The target is an Activator of Hsp90 ATPase homologue 1/2-like C-terminal domain-containing protein from bacteria.

Target sequence: MTNTLLFDFTVDKSAKTVFVKREFDAELSLVWDAFTKQEILDQWWAPKPYVSKTKVMNFEVGGRRFYAMVSPEGQERWSLQKYTSISPKINFKMTNAFADKDENPELPGSDWELNFSEQDGVTKVSITIYNESFERMEKLLDGFKQGFTLTLKNLEDLLTQMSQDNSERIC

Starting minibinder sequence: VKEVIKEVATRYAQRLFKEGKFNEEGLAKALEEVKKEVFERAKNSGLSDEELDKLIFFYFYAVGMLMLQDYPGPSSEDIDKLVN

Structure prediction before any mutation:
């Protein structure tokens, strides 16, 4: 019997919070790296056919990731993530907002907490997204749900490919 | 002709979004439908087929980006701000 990997997307409107939970058939170290290393993030952090292009990333408290979602025609939509708390391989927190090319954020944005845990070789990522503005959350919700679902599928596919490559090398 | 492209692109993208098919395959299929309608409606635009095809491709994926990040009904002004 194959295990069904969790994917859950829920909204608590009274708390202005979105919850995203996804399991990946990959070790915690690898999933952590996929969320915290620029060269891996740019391989999955946008729904196809769009891609992520990170201009700056310093993964440390007080650091930032400044990146664009890039269309097939080269149009860029920039975002700024600022890291506020990091507990390696356990969780990290960041602010997240759209931004102009000079890194000026469009406020208010959202506040993200990402929690990582592993059980029986399966890594669970639990993402809590708090939105100061209810109106902004409601406006963005349907687009985010569809886009982020596709984006997390990209990560699932990438992690599968990386695991297959490692198995072949061991042999 | 740009206004025709933006209107057609938005309408097909919104349909795709509402149907839950807003993914790489769905976007590619919708783009072909957008091309058919725009070529029919803009046949006297003065643009070559290649020029028109590039504009359609350009605006369609700009609309898709806005719908995936911001809102499912971008205005002509919203699209212009993204592409300028």
């Amino acid at each position: 019997m194959t295990n069904t990997l969790l994917f859950d997307f829920t909204v608590d409107k009274s708390a202005k919070t979105v919850f995203v939970k996804r399991e990946f058939d990959a070790e915690l170290s690898l999933v952590w790296d996929a969320f915290t290393k620029q060269e891996i993030l740019d391989q999955w952090w946008a729904p196809k056919p769009y891609v992520s292009k990170t201009k700056v990333m310093n993964f440390e408290v007080g650091g930032r990731r400044f990146y664009a979602m890039v269309s097939p025609e080269g149009q860029e939509r920039w975002s700024l993530q600022k890291y506020t708390s990091i507990s390696p391989k356990i969780n990290f927190k960041m602010t997240n907002a759209f931004a102009d090319k000079d890194e000026n954020p469009e406020l208010p944005g959202s506040d993200w907490e990402l929690n990582f845990s592993e059980q029986d070789g399966v890594t669970k990522v639990s993402i809590t997204i708090y939105n100061e503005s209810f109106e902004r959350m409601e406006k963005l919700l349907d687009g985010f749900k569809q886009g982020f679902t596709l984006t997390l599928k990209n990560l699932e596919d990438l992690l599968t490919q990386m695991s297959q490559d490692n198995s072949e090398r061991i042999c | 002709v740009k206004e025709v492209i933006k209107e057609v692109a938005t309408r097909y993208a919104q349909r795709l979004f509402k149907e839950g098919k807003f993914n790489e395959e769905g976007l590619a299929k919708a783009l072909e439908e957008v091309k058919k309608e725009v070529f029919e409606r803009a046949k006297n635009s003065g643009l070559s087929d290649e020029e028109l095809d590039k504009l359609i491709f350009f605006y369609f994926y700009a609309v898709g980006m806005l719908m995936l990040q911001d809102y499912p009904g971008p205005s002509s002004e919203d699209i212009d701000k993204l592409v300028n």

Nothing here is measured at the bench: all structures and effects on binding are a model's predictions.

## Variant 1: positions 17 and 64

With tyrosine in place of both Phe17 and Gly64 of the binder, predicted binding is far weaker. In the starting design, Phe17 on helix 1 rests against target Asp142, Gly143 and Gln146, while Gly64 on helix 3 grazes target Tyr50. The variant cannot be placed reliably, so its contacts are unknown. Crowding at position 64 is plausible, but neither mutation is isolated. The start remains the working design.

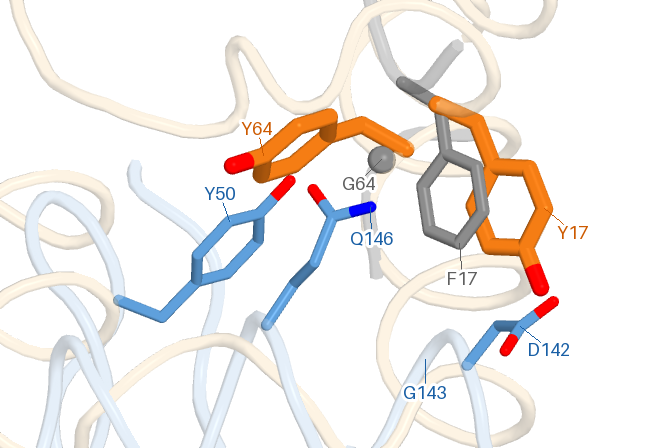
Tyrosine in place of Phe17 and Gly64, overlaid on the earlier pose, with old side chains gray, new ones orange and target Tyr50, Asp142, Gly143 and Gln146 blue. In every panel, a dashed line is a polar contact in that particular model; some don't hold up in repeat predictions, and the text doesn't count them.

## Variant 2: position 58

Lysine in place of Phe58, on helix 3, ranks higher than the working design. The phenylalanine contacts target Glu73 and Gln75, with a backbone hydrogen bond to the latter; lysine keeps only Glu73. A positive charge probably suits this acidic neighbor better, although no salt bridge appears. The mutation is carried forward.

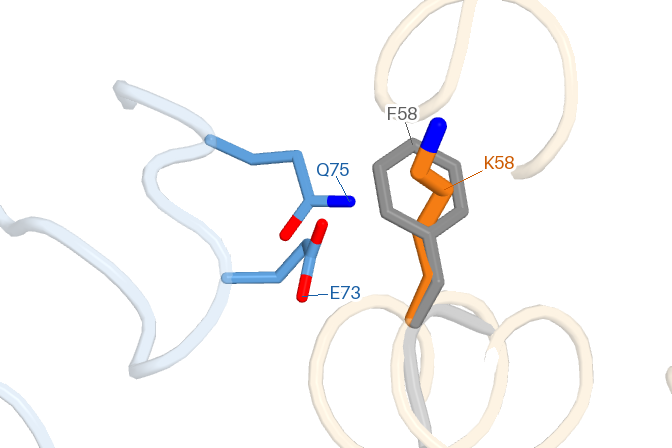
Lysine in place of Phe58, beside target Glu73 and Gln75.

## Variant 3: position 57

Arginine in place of Phe57 is predicted to strengthen binding. The old ring lies against target Pro72 and Glu73. Arginine gives up the proline but forms a salt bridge with Glu73, and binder Lys54 gains one too. Charge pairing likely accounts for the improvement, and Arg57 joins the working design.

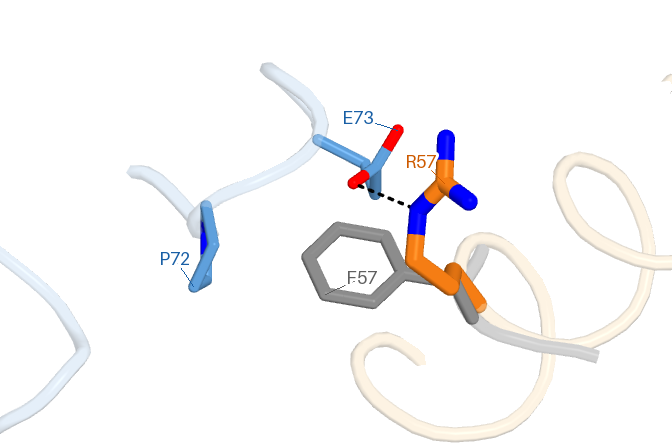
Arginine in place of Phe57, with target Pro72 and Glu73.

## Variant 4: position 64

Leucine in place of Gly64 underperforms in silico. Like glycine, it only brushes target Tyr50. Elsewhere, binder Phe22 gains target Pro47 and Leu150, but binder Phe17 loses Asp142 and Gly143, and binder Glu24 loses Lys48. The added bulk may shift how the binder sits without supplying useful packing of its own. Glycine stays.

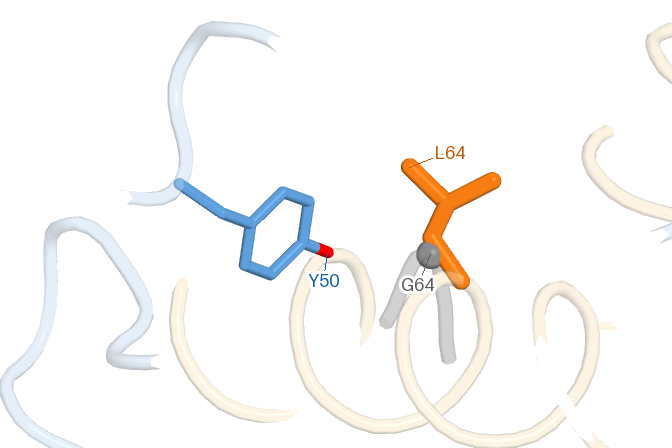
Leucine in place of Gly64, near target Tyr50.

## Variant 5: position 57

The predicted effect of tyrosine in place of Arg57 is negative. Tyrosine still touches target Glu73 but cannot form the salt bridge. Both aromatic residues seen here trail arginine, which suggests that charge matters more than ring packing. Arg57 is retained.

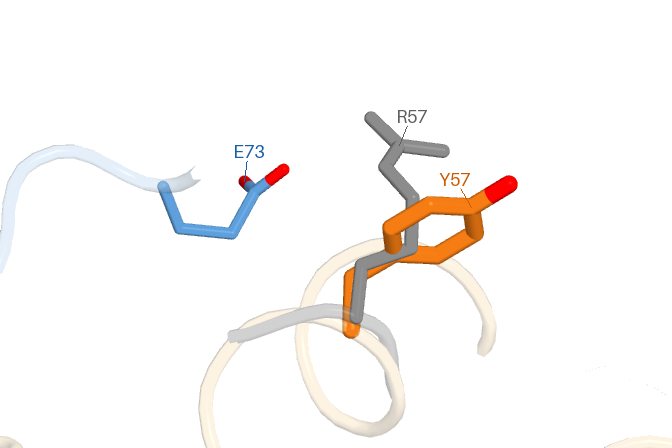
Tyrosine in place of Arg57, next to target Glu73.

## Variant 6: position 71

Lysine in place of Tyr71, in the loop after helix 3, leaves predicted binding about the same. Tyrosine leans on target Asp142, whereas lysine contacts target Lys139 and makes a hydrogen bond with it, backbone to backbone. The exchange appears roughly even, and the working design keeps tyrosine.

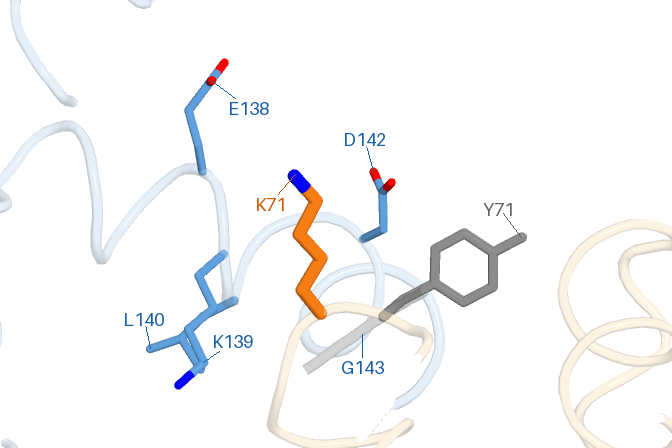
Lysine in place of Tyr71, with target residues including Lys139 and Asp142.

## Variant 7: position 62

Arginine in place of Ala62, on helix 3, ranks lower. Alanine hardly reaches target Gln75, while arginine settles against it, so the contacts do not explain the loss. Positive charge is evidently not favored everywhere along this helix. Ala62 remains.

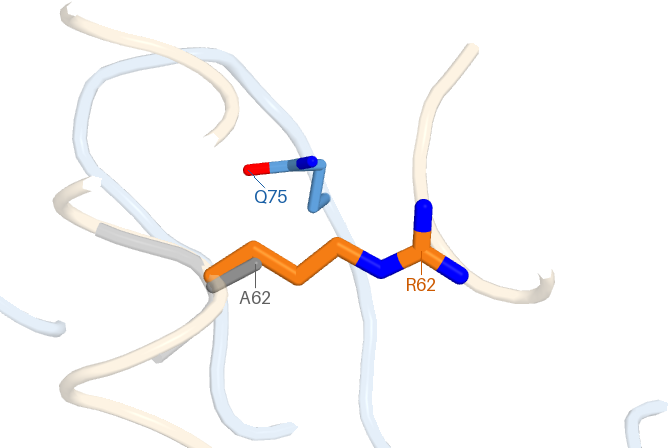
Arginine in place of Ala62, beside target Gln75.

## Variant 8: position 65

Phenylalanine in place of Met65 is predicted to weaken binding sharply. From helix 3, methionine nestles among target Tyr50, Met69, Val70, Ser71 and Arg77, with a backbone hydrogen bond to Tyr50. Phenylalanine preserves all of these and adds Gln75. A rigid ring may fit poorly where a flexible chain can adapt, even though it touches more of the target. The mutation is dropped.

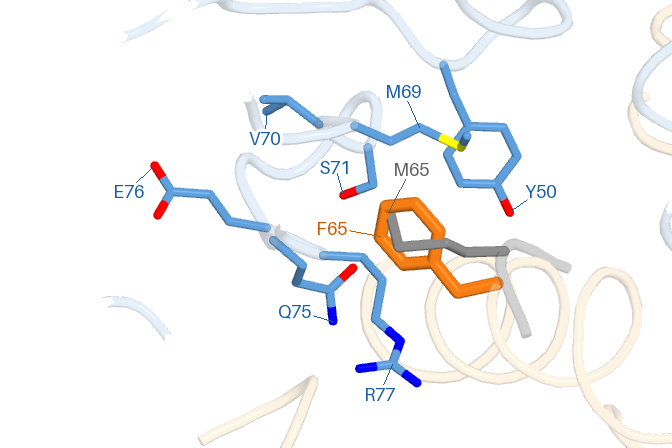
Phenylalanine in place of Met65, among target residues including Tyr50, Met69, Gln75 and Arg77.

## Variant 9: position 17

With glutamate in place of Phe17, the ranking scarcely moves. The ring's packing and the backbone hydrogen bond to target Gln146 give way to glancing contacts with Asp142 and Gln146. Binder Phe22 and Leu68 now reach Gln146, perhaps compensating. Phe17 stays, although its ring seems dispensable.

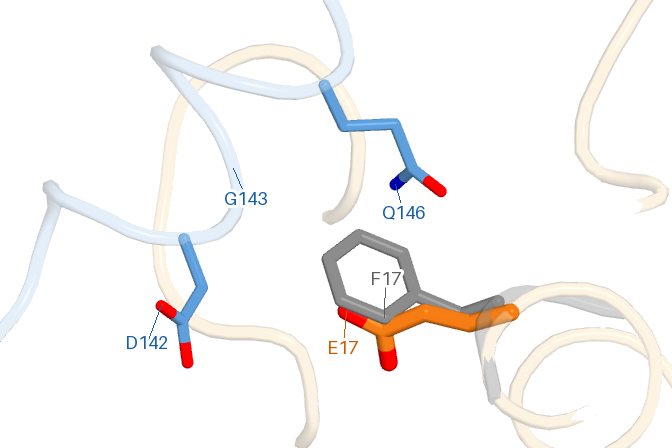
Glutamate in place of Phe17, facing target Asp142, Gly143 and Gln146.

## Variant 10: position 61

Leucine in place of Tyr61, on helix 3, gives weaker predicted binding. Tyrosine lies against target Pro49, Tyr50 and Pro72. Leucine retains Pro72 and the backbone hydrogen bond to Tyr50, but trades packing with Pro49 and Tyr50 for Glu73. That glutamate also loses its salt bridge with binder Lys54 and its contact with Lys58. The broad ring probably spans this proline-rich surface better, and it is kept.

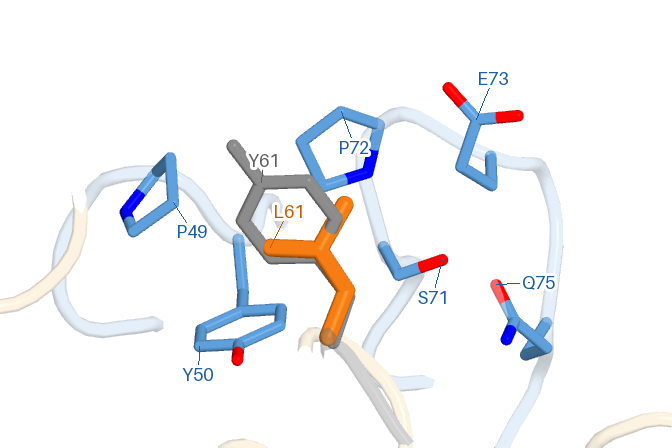
Leucine in place of Tyr61, with target residues including Pro49, Tyr50, Pro72 and Glu73.

## Variant 11: position 65

Tyrosine in place of Met65 ranks far lower. It holds on to target Tyr50, Met69 and Arg77 but loses Val70 and Ser71, while binder Leu68 loses its packing against Tyr50. Together with the phenylalanine result, this suggests a site poorly shaped for aromatic rings. The working design is unchanged.

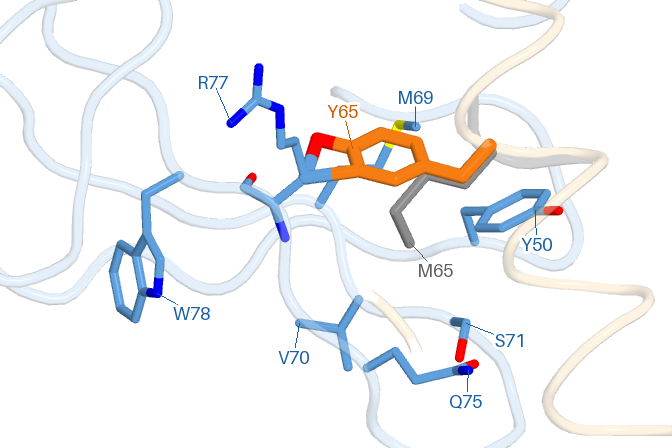
Tyrosine in place of Met65, near target residues including Tyr50, Met69, Val70 and Ser71.

## Variant 12: position 65

Leucine in place of Met65 underperforms in silico, though less severely than the aromatics. The backbone hydrogen bond to target Tyr50 survives, as does packing with Tyr50, Met69 and Arg77, but Val70 and Ser71 are lost. Hydrophobicity alone seems insufficient, and methionine's long, unbranched shape probably matters. Met65 is retained.

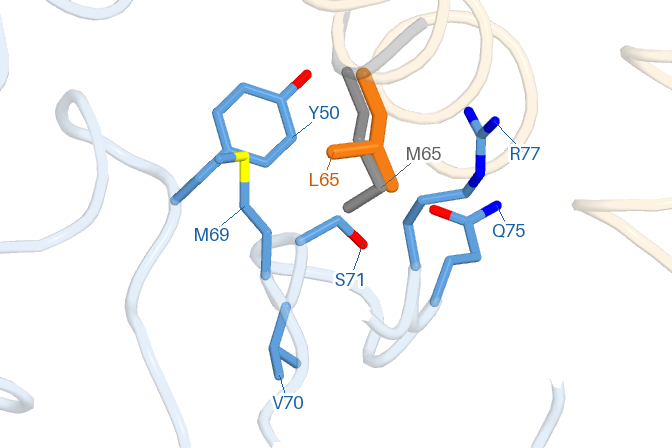
Leucine in place of Met65, with target residues including Tyr50, Val70, Ser71 and Arg77.

## Variant 13: positions 24 and 67

Methionine in place of Glu24, together with serine in place of Met67, has a negative predicted effect. On helix 2, Met24 keeps glutamate's contact with target Lys48 and adds Pro49. On helix 3, position 67 skims target Gly143 before and after. Removing a negative charge near the lysine could be costly, as could serine's lower helix propensity, but the two cannot be separated. Neither mutation is kept.

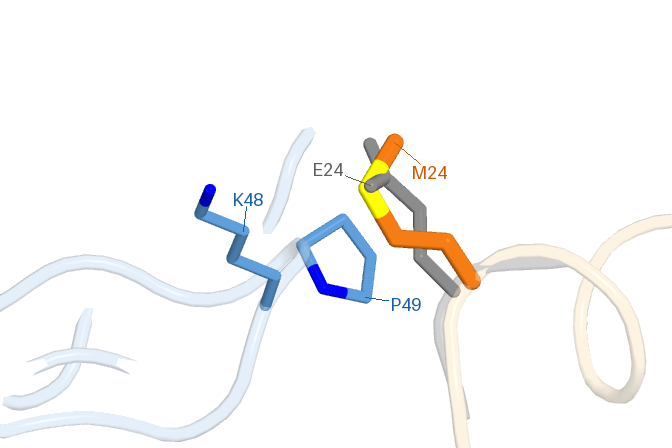
Methionine in place of Glu24, beside target Lys48 and Pro49.

## Variant 14: positions 22 and 70

With leucine in place of Phe22 and glycine in place of Asp70, the variant outperforms the working design in silico. Both positions lie in loops. Residue 22 stays in faint contact with target Gln146 and Leu150. Asp70 grazes target Arg77, Lys139 and Leu140, whereas Gly70 grazes Lys139, Leu140, Gly143 and Phe144.

The firmer changes are elsewhere: binder Leu27 gains target Tyr50 and binder Leu68 gains Gln146, while binder Met65 loses Arg77. The altered loops may let the helices settle more favorably, though neither mutation can be credited alone. Both are carried forward.

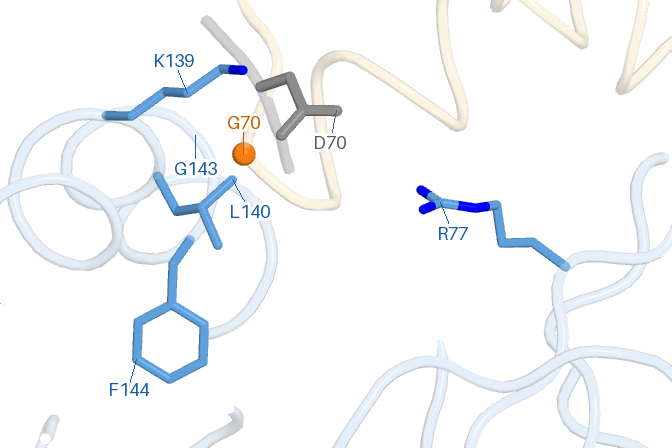
Glycine in place of Asp70, with target Arg77, Lys139, Leu140, Gly143 and Phe144.

## Variant 15: position 23

Aspartate in place of Asn23 has an essentially neutral predicted effect. Both loop residues rest against target Leu150, probably because they are similar in shape. Binder Leu27 loses target Tyr50 at no evident cost. Asn23 stays.

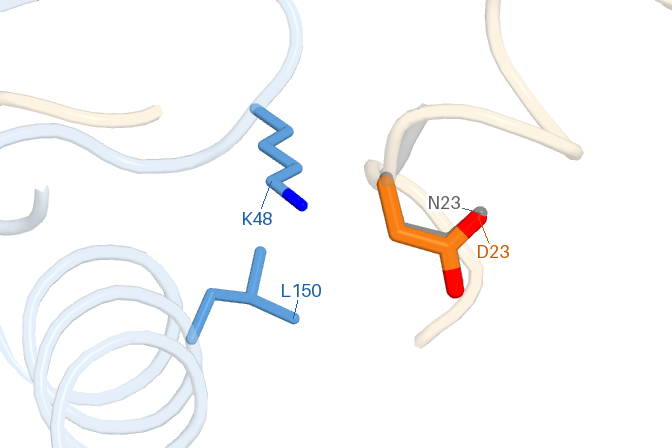
Aspartate in place of Asn23, near target Lys48 and Leu150.

## Variant 16: position 12

Leucine in place of Tyr12, on helix 1, ranks about level with the working design. Neither side chain makes lasting contact with the target, which likely explains the tolerance. Binder Leu27 again loses target Tyr50, suggesting that this contact contributes little. The mutation is not adopted.

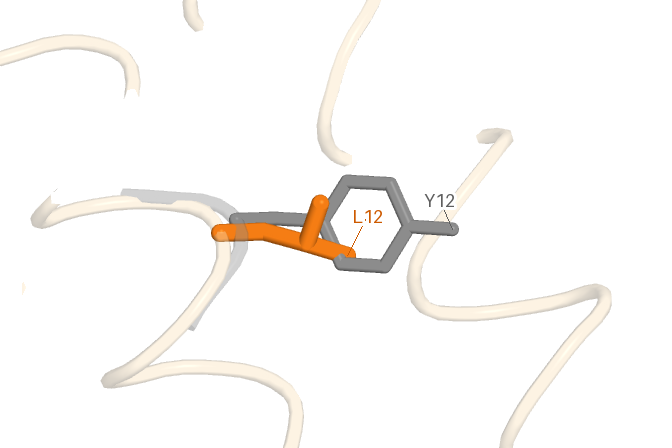
Leucine in place of Tyr12, with no target residue close enough to show.

## Variant 17: position 17

Histidine in place of Phe17 makes little difference to predicted binding. It keeps packing with target Asp142 and Gln146, loses Gly143, and supplements the backbone hydrogen bond to Gln146 with a further hydrogen bond. Binder Leu22 gains a backbone hydrogen bond to Gln146 as Leu68 loses contact with it, and binder Pro72 reaches target Lys139. These changes seem to cancel, and Phe17 remains.

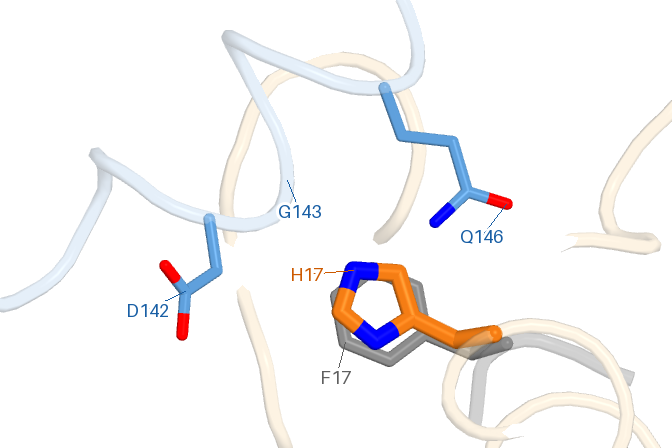
Histidine in place of Phe17, beside target Asp142, Gly143 and Gln146.

## The final design

Variant 14 is the best overall, ranking far higher than the start with a confidently predicted interface. It carries leucine in place of Phe22, arginine in place of Phe57, lysine in place of Phe58 and glycine in place of Asp70.

Final sequence: VKEVIKEVATRYAQRLFKEGKLNEEGLAKALEEVKKEVFERAKNSGLSDEELDKLIRKYFYAVGMLMLQGYPGPSSEDIDKLVN

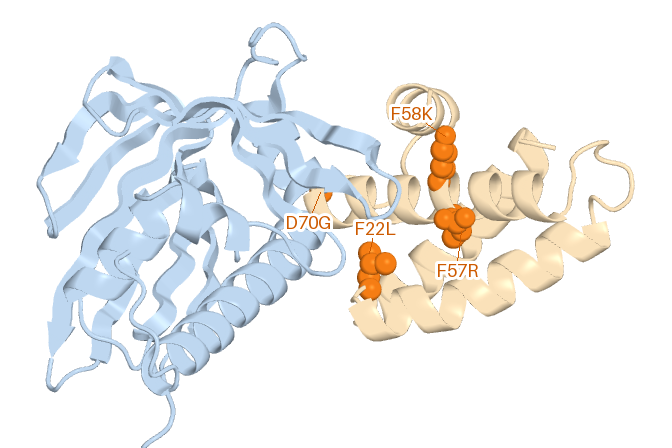
The whole final complex, with the target pale blue, the binder pale orange and side chains that differ from the start as orange spheres.

## What the target wants

The predictions favor an interface carried by binder helix 3. They prefer flexible, unbranched methionine at position 65, against target Tyr50 and Met69 through Ser71, and tyrosine at 61, across target Pro49, Tyr50 and Pro72. Near target Glu73, positive side chains at binder positions 57 and 58 do better than aromatics. In the binder's loops, Leu22 and Gly70 are favored as a pair, while positions 12, 17, 23 and 71 tolerate the single mutations tried.

The predictions argue most strongly against aromatic rings at binder position 65. They also disfavor leucine at 61 or 65, bulk at 64, arginine at 62, and Met24 combined with Ser67. Matching local shape and charge appears to count for more than adding contacts.